# Designing a minibinder for a Porphyromonas peptidase domain protein

The target is a peptidase S24/S26A/S26B/S26C domain-containing protein from Porphyromonas, possibly a single domain of it.

Target sequence: MSVFLDREASHRYQLFCVRDDSMTDGTCDSLCIGDILLCREVFREDWTHGLIGRYPNVVVVTEEGILLRRLTKHDRKQETISLHSLNRGDEDRTIALQDVKAFFYVERLIERHLSQW

Starting binder: SPPEILEAFLLREGDGHSLYYARRDERGEVAYLRFSPDGRLTRISEAEFRAAFAEAERQGMLDQFRHLPNQ

The predicted pose of the binder on its target:
Amino acid sequence: MSVFLDREASHRYQLFCVRDDSMTDGTCDSLCIGDILLCREVFREDWTHGLIGRYPNVVVVTEEGILLRRLTKHDRKQETISLHSLNRGDEDRTIALQDVKAFFYVERLIERHLSQW
Amino acid sequence: SPPEILEAFLLREGDGHSLYYARRDERGEVAYLRFSPDGRLTRISEAEFRAAFAEAERQGMLDQFRHLPNQ
């Protein structure tokens, strides 16, 4: 049974399609172009509880676009998050939470097609 | 080009909920899918998809799924 409907109003979901190779590193941890991800929003009022958790991959919506990354740090004093690209990303990218419009955990890969023409 | 999500919604079915979505594949062809509470993903017909959408609307379920611009 789906638990998100028993918890009406506490969570929203979104599907995201992976559109670039930022999380593709050739390992079993990759998120690959064409993957369809089921993501769960963490509302802003919950960000103070710490964002590092069970789901290491996140979608971050900003004015400049949508980022799919691994969340590596949440500095609660400075109110920033650090985001890592698996595709040869040597440096984390740090973003102020005031610039984040929405934040999602990637909970599940729901569709991947291995056969491409 | 990568797949594009065209539409998605939740529907209460029995004692659980299903996720329905429509997406365009890399060849431009549209598929309709149902992701059931037990984690099974099934292709469905457009007619089934539209009937499920109408039922989700009657249930008041359409606001449970956040709609964001495409990536």

All structures and outcomes here are computed predictions, and none has been measured in an experiment.

## The N-terminal loop

Q: What does P3Y do in the binder's N-terminal loop?

A: It comes out ahead of the starting design in the prediction and becomes the reference. Pro3 rests against target Cys17 and Gly34. Tyr3 keeps Cys17, trades Gly34 for Ile36 and makes a hydrogen bond involving the backbone with target Arg19. The larger ring probably covers this nonpolar patch better. Other contacts rearrange too: binder Ala8 gains target Leu15, for example, while binder Arg23 loses its hydrogen bond to target His113.

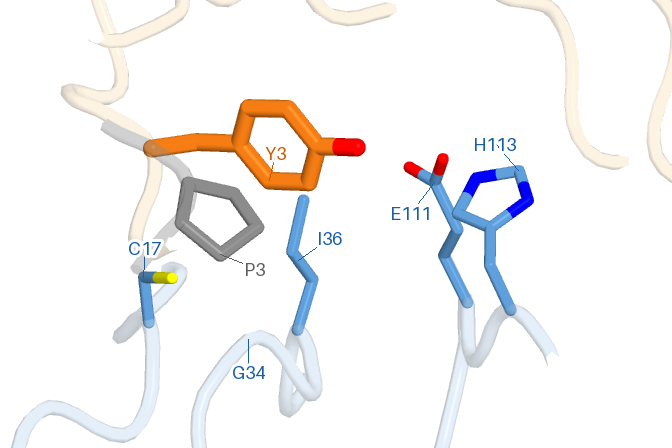
P3Y near target Cys17, Gly34 and Ile36, with the old side chain gray, the new one orange and target residues blue. Dashes in these pictures mark polar contacts in a single prediction; only those that persist from model to model count as bonds in the text.

Q: How does P2I fare next door?

A: The design comes out ahead in the prediction, so Ile2 joins Tyr3 in the reference. Proline and isoleucine both lie against target Arg19 and Ile33, which leaves the gain unexplained by contacts alone. The binder shifts position, and removing proline's rigid ring may let the loop settle more comfortably.

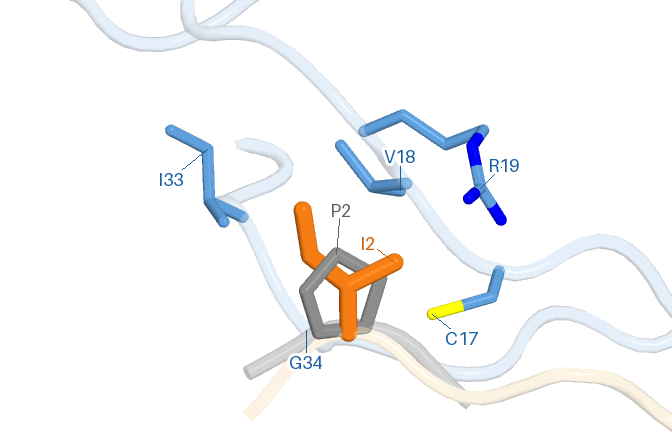
P2I beside target Arg19 and Ile33.

## The strands and the C-terminal loop

Q: What follows from H17A in the binder's second strand?

A: The prediction puts it about level with the reference, and His17 stays. The histidine has no stable partner on the target, whereas Ala17 touches target Phe4. The binder also moves, and its Arg66 forms a salt bridge with target Glu41, but these additions bring no net advantage.

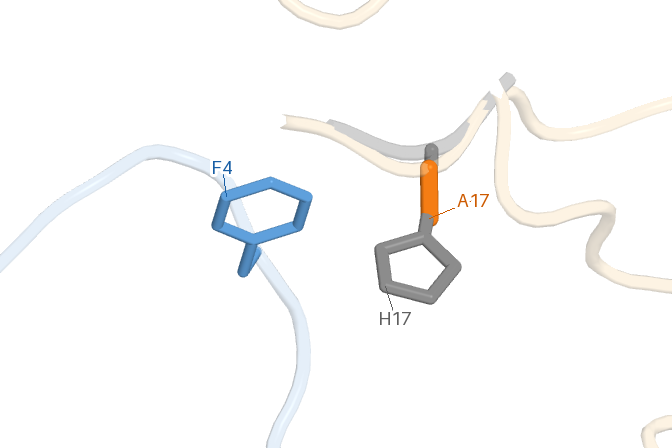
H17A with target Phe4.

Q: How does P69F in the C-terminal loop compare?

A: It finishes about even in the prediction and is not kept. Pro69 makes no lasting contact, while Phe69, in a shifted pose, meets target Gln14, Phe16, Val61, Ala102 and Phe104. An aromatic ring suits such a largely hydrophobic patch, so the contacts do not explain the lack of improvement.

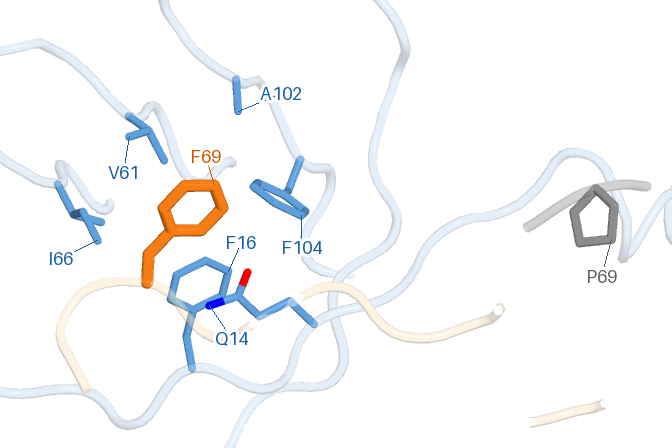
P69F near target Gln14, Phe16, Val61, Ala102 and Phe104, with the old binder laid onto the new pose.

Q: What is the effect of R23M in the second strand?

A: This design comes out far behind in the prediction, and Arg23 stays. The arginine lies against target Glu111 and forms a salt bridge with it. With methionine, no reliable binding arrangement is predicted, so there are no new contacts to read. Methionine is long but uncharged, which suggests that the charge pair helps locate the binder.

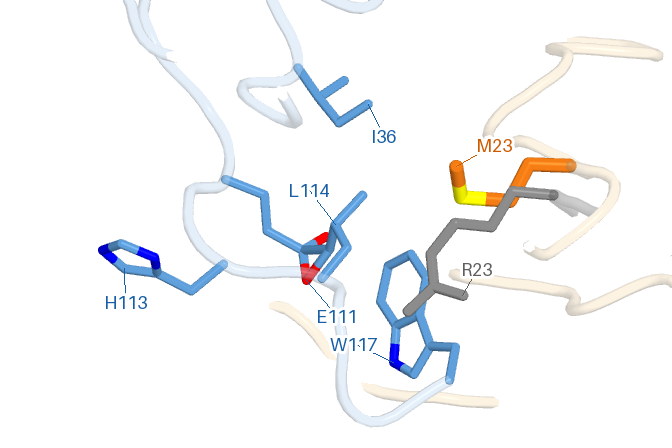
R23M with target Ile36, Glu111 and His113.

Q: Where does L68F leave the C-terminal loop?

A: The design roughly ties with the reference in the prediction and is set aside. Leu68 has no consistent contact in the reference. As the pose adjusts, Phe68 reaches target Gln14, Ala102 and Phe104 and adds a hydrogen bond involving the backbone with Gln14. As at position 69, covering this patch yields no clear benefit.

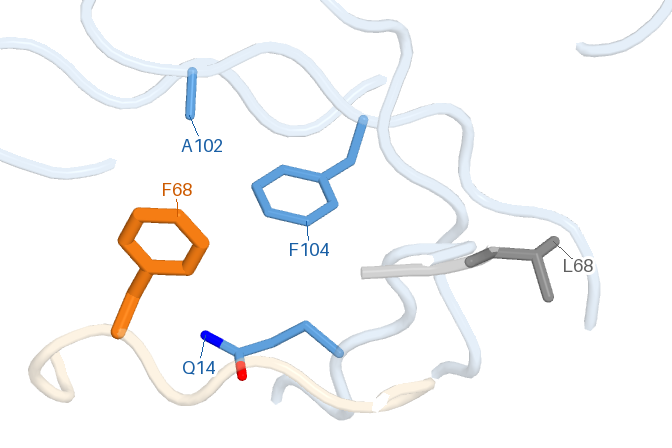
L68F near target Gln14, Ala102 and Phe104, with the old binder laid onto the new pose.

Q: What happens with L33Y in the third strand?

A: It comes out far behind in the prediction, so Leu33 remains. Both side chains only graze target Glu111, and that contact cannot account for the drop. The binder moves, and its Ile2 loses target Ile33. The bulkier ring may disturb the binder's own packing, though this is only an inference.

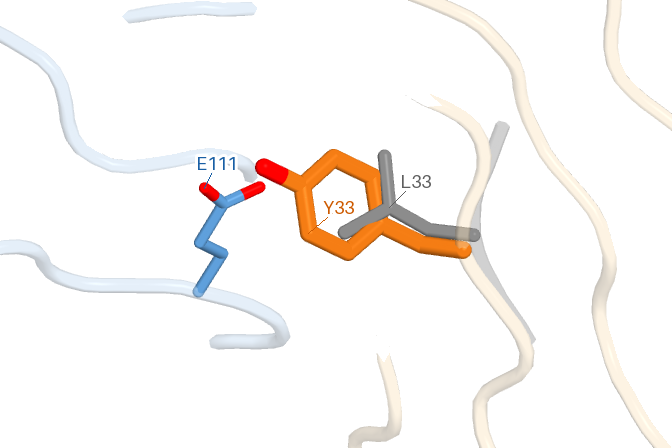
L33Y beside target Glu111.

Q: How does L10F in the first strand turn out?

A: The prediction has it coming out ahead, and the reference now carries P2I+P3Y+L10F. Leu10 touches target Tyr13, whereas Phe10 spans Leu5, Tyr13 and Leu38. The broad ring probably fills this hydrophobic site more fully. In the adjusted pose, binder Leu19 also gains target Ile110, and binder Tyr21 gains target Ile36.

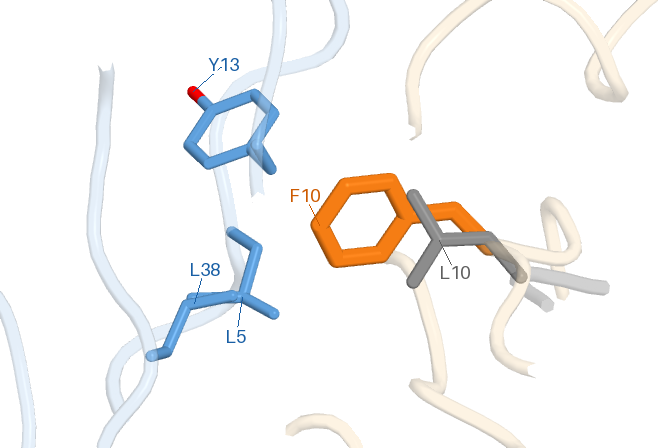
L10F among target Leu5, Tyr13 and Leu38.

Q: What does R23N do opposite target Glu111?

A: It comes out far behind the reference in the prediction and is dropped. Asn23 hydrogen-bonds to Glu111, but arginine's salt bridge and packing are gone. The pose changes as well: binder Ser1 gains hydrogen bonds to target Arg19 and Asp20, while binder Ile2 and Tyr3 lose contacts. Together with R23M, this suggests that neither length nor hydrogen bonding alone replaces a long, positively charged side chain.

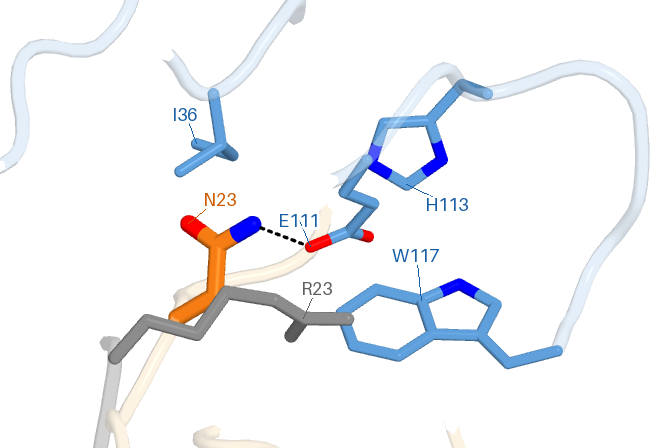
R23N with target Ile36, Glu111 and His113.

Q: How does the first strand respond to I5N?

A: The design comes out far behind in the prediction, and Ile5 is retained. Isoleucine nestles against target Leu15 and Ile36, while asparagine finds no steady partner. A polar amide is probably a poor match for these aliphatic side chains. Binder Leu6 takes up contact with both in a shifted pose, but binder Ile2 loses target Arg19 and Ile33, and binder Tyr3 loses target Ile36.

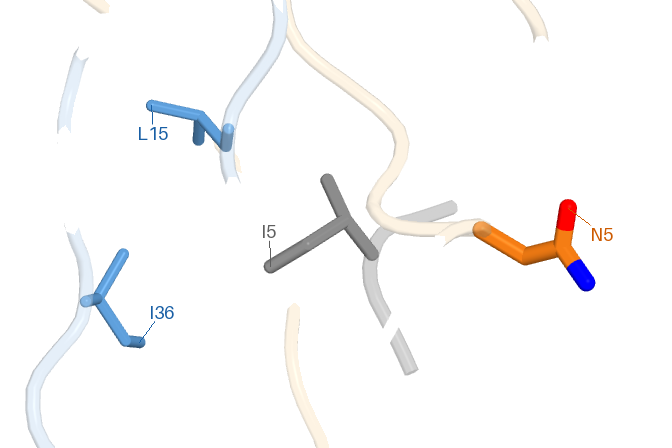
I5N facing target Leu15 and Ile36.

Q: What comes of L19Y in the second strand?

A: In the prediction it comes out far behind, leaving Leu19 in place. The leucine sits against target Ile110, whereas tyrosine contacts target Leu38. The binder shifts, and its Phe10 loses target Leu5. The larger, hydroxyl-tipped ring may fit poorly in a space that suits a compact hydrophobic side chain.

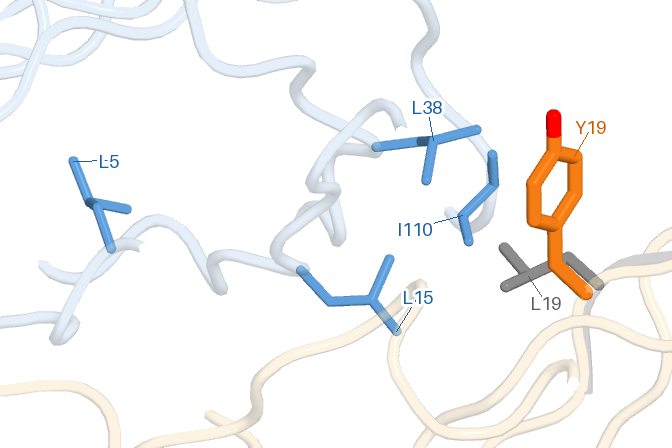
L19Y among target Leu5, Leu15, Leu38 and Ile110.

## The loops around the interface

Q: How does P37R fare in the loop after the third strand?

A: The predicted result is about level, and Pro37 stays. Proline only brushes target Ser2, while Arg37 forms a hydrogen bond with target Met1 through their backbones. Binder Asp63 and Phe65 also gain hydrogen bonds with target His11. These bonds to target loops may be too exposed or mobile to add much.

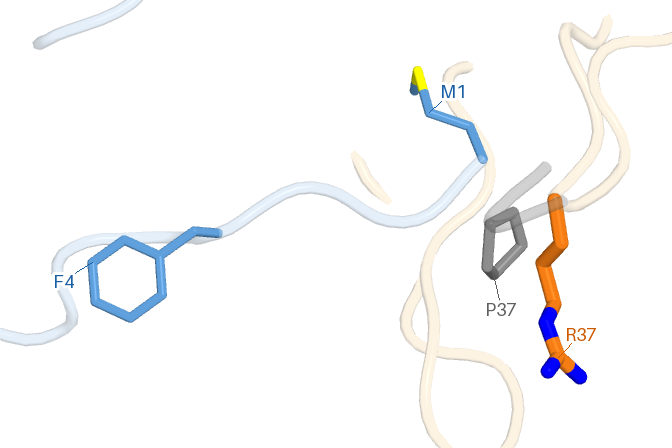
P37R near target Met1 and Phe4.

Q: What does S1Y do at the binder's N-terminus?

A: It comes out far behind in the prediction and is not carried forward. Serine and tyrosine each make only glancing contact with target Gly34, so the ring finds no substantial new partner. Binder Tyr21 loses target Ile36, but that also happens with P2I. The contacts do not explain a setback this large.

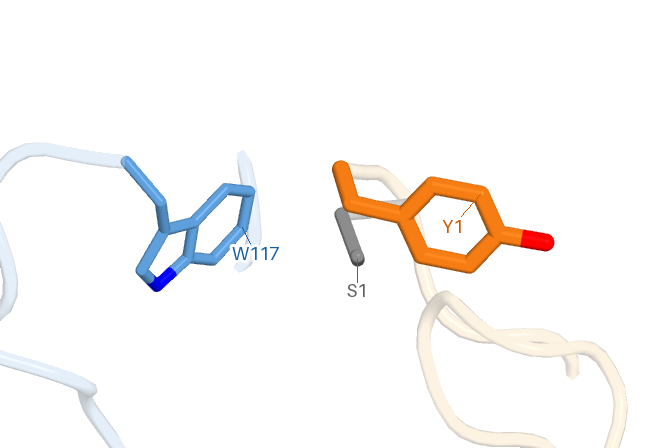
S1Y with target Trp117.

Q: How does I2V compare with the reference?

A: The two are about even in the prediction, and Ile2 is kept. The shorter valine still touches target Arg19 but no longer reaches target Ile33. That contact therefore seems dispensable, and either branched hydrophobic side chain appears to serve.

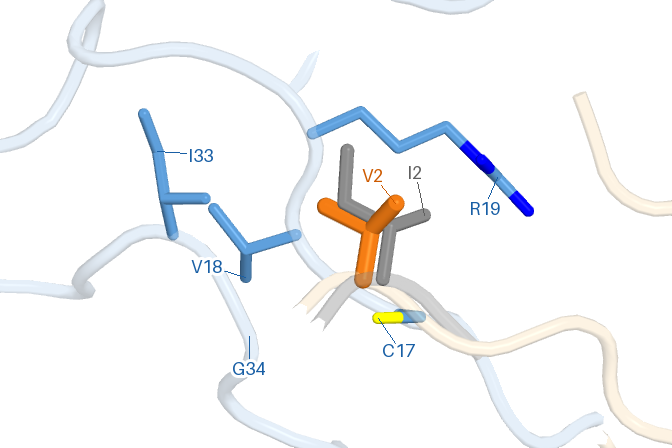
I2V beside target Arg19 and Ile33.

Q: What is the effect of G60Q in the C-terminal loop?

A: It makes little difference in the prediction, so Gly60 remains. Neither residue holds a contact with the target, which probably explains the tolerance. The pose shifts and binder Phe10 loses target Leu5, without an evident cost.

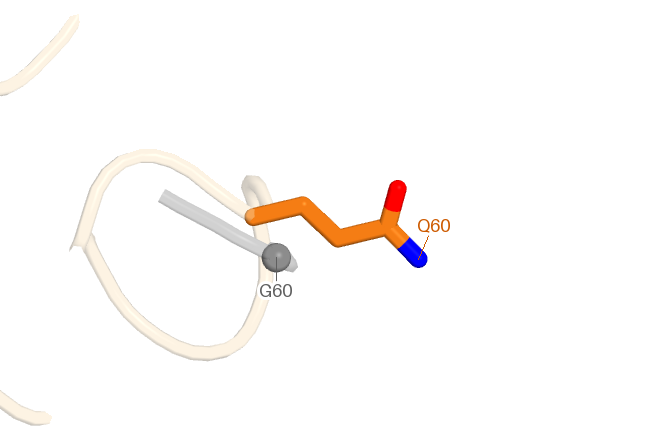
G60Q, with no target residue close enough to be drawn.

Q: Where does D63T, in the same loop, land?

A: It lands about level with the reference in the prediction and is not adopted. Asp63 just skims target His11, and Thr63 has no regular partner. Binder Phe10 again loses target Leu5, suggesting that its value does not rest on that contact alone.

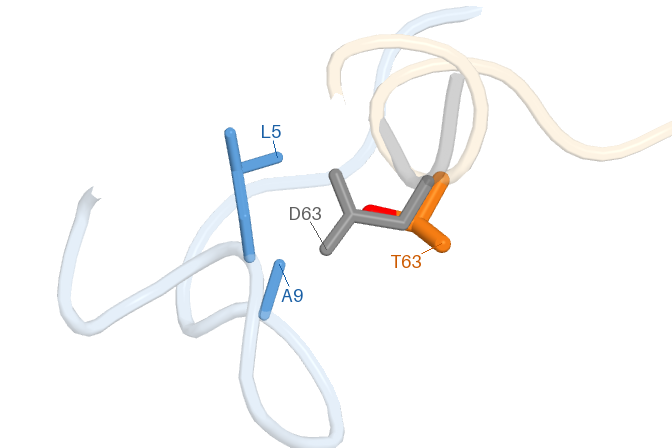
D63T near target Leu5 and Ala9.

## The complex as a whole

The best design carries P2I+P3Y+L10F. It comes out far ahead of the start in the prediction, and its interface is modelled with confidence.

Final binder: SIYEILEAFFLREGDGHSLYYARRDERGEVAYLRFSPDGRLTRISEAEFRAAFAEAERQGMLDQFRHLPNQ

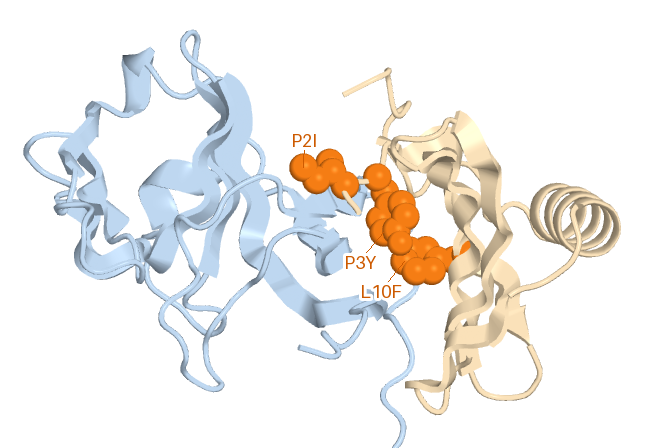
The whole final complex, with the target pale blue, the binder pale orange and side chains that differ from the start as orange spheres.

## What this target wants from a binder

The predictions favor hydrophobic cover for the target's strands. Binder Tyr3 supplies a ring over target Cys17 and Ile36, and Phe10 supplies one against Tyr13 and Leu38. Binder Ile5 provides an aliphatic partner for target Leu15 and Ile36, as Leu19 does for Ile110. Position 2 suits isoleucine or valine beside target Arg19.

They also favor a long, positive side chain at binder position 23, where arginine pairs with target Glu111. Binder Tyr21 hydrogen-bonds to the same glutamate. Binder Phe35 and Phe65 add hydrophobic contact, and Arg66 forms a salt bridge with target Glu41, although no design tests Tyr21 or these residues.

The predictions argue against a neutral residue at binder position 23, a polar one at 5, and tyrosine at 1, 19 or 33. The changes tried at 17, 37, 60, 63, 68 and 69 are tolerated but offer no predicted gain, even where they add contacts.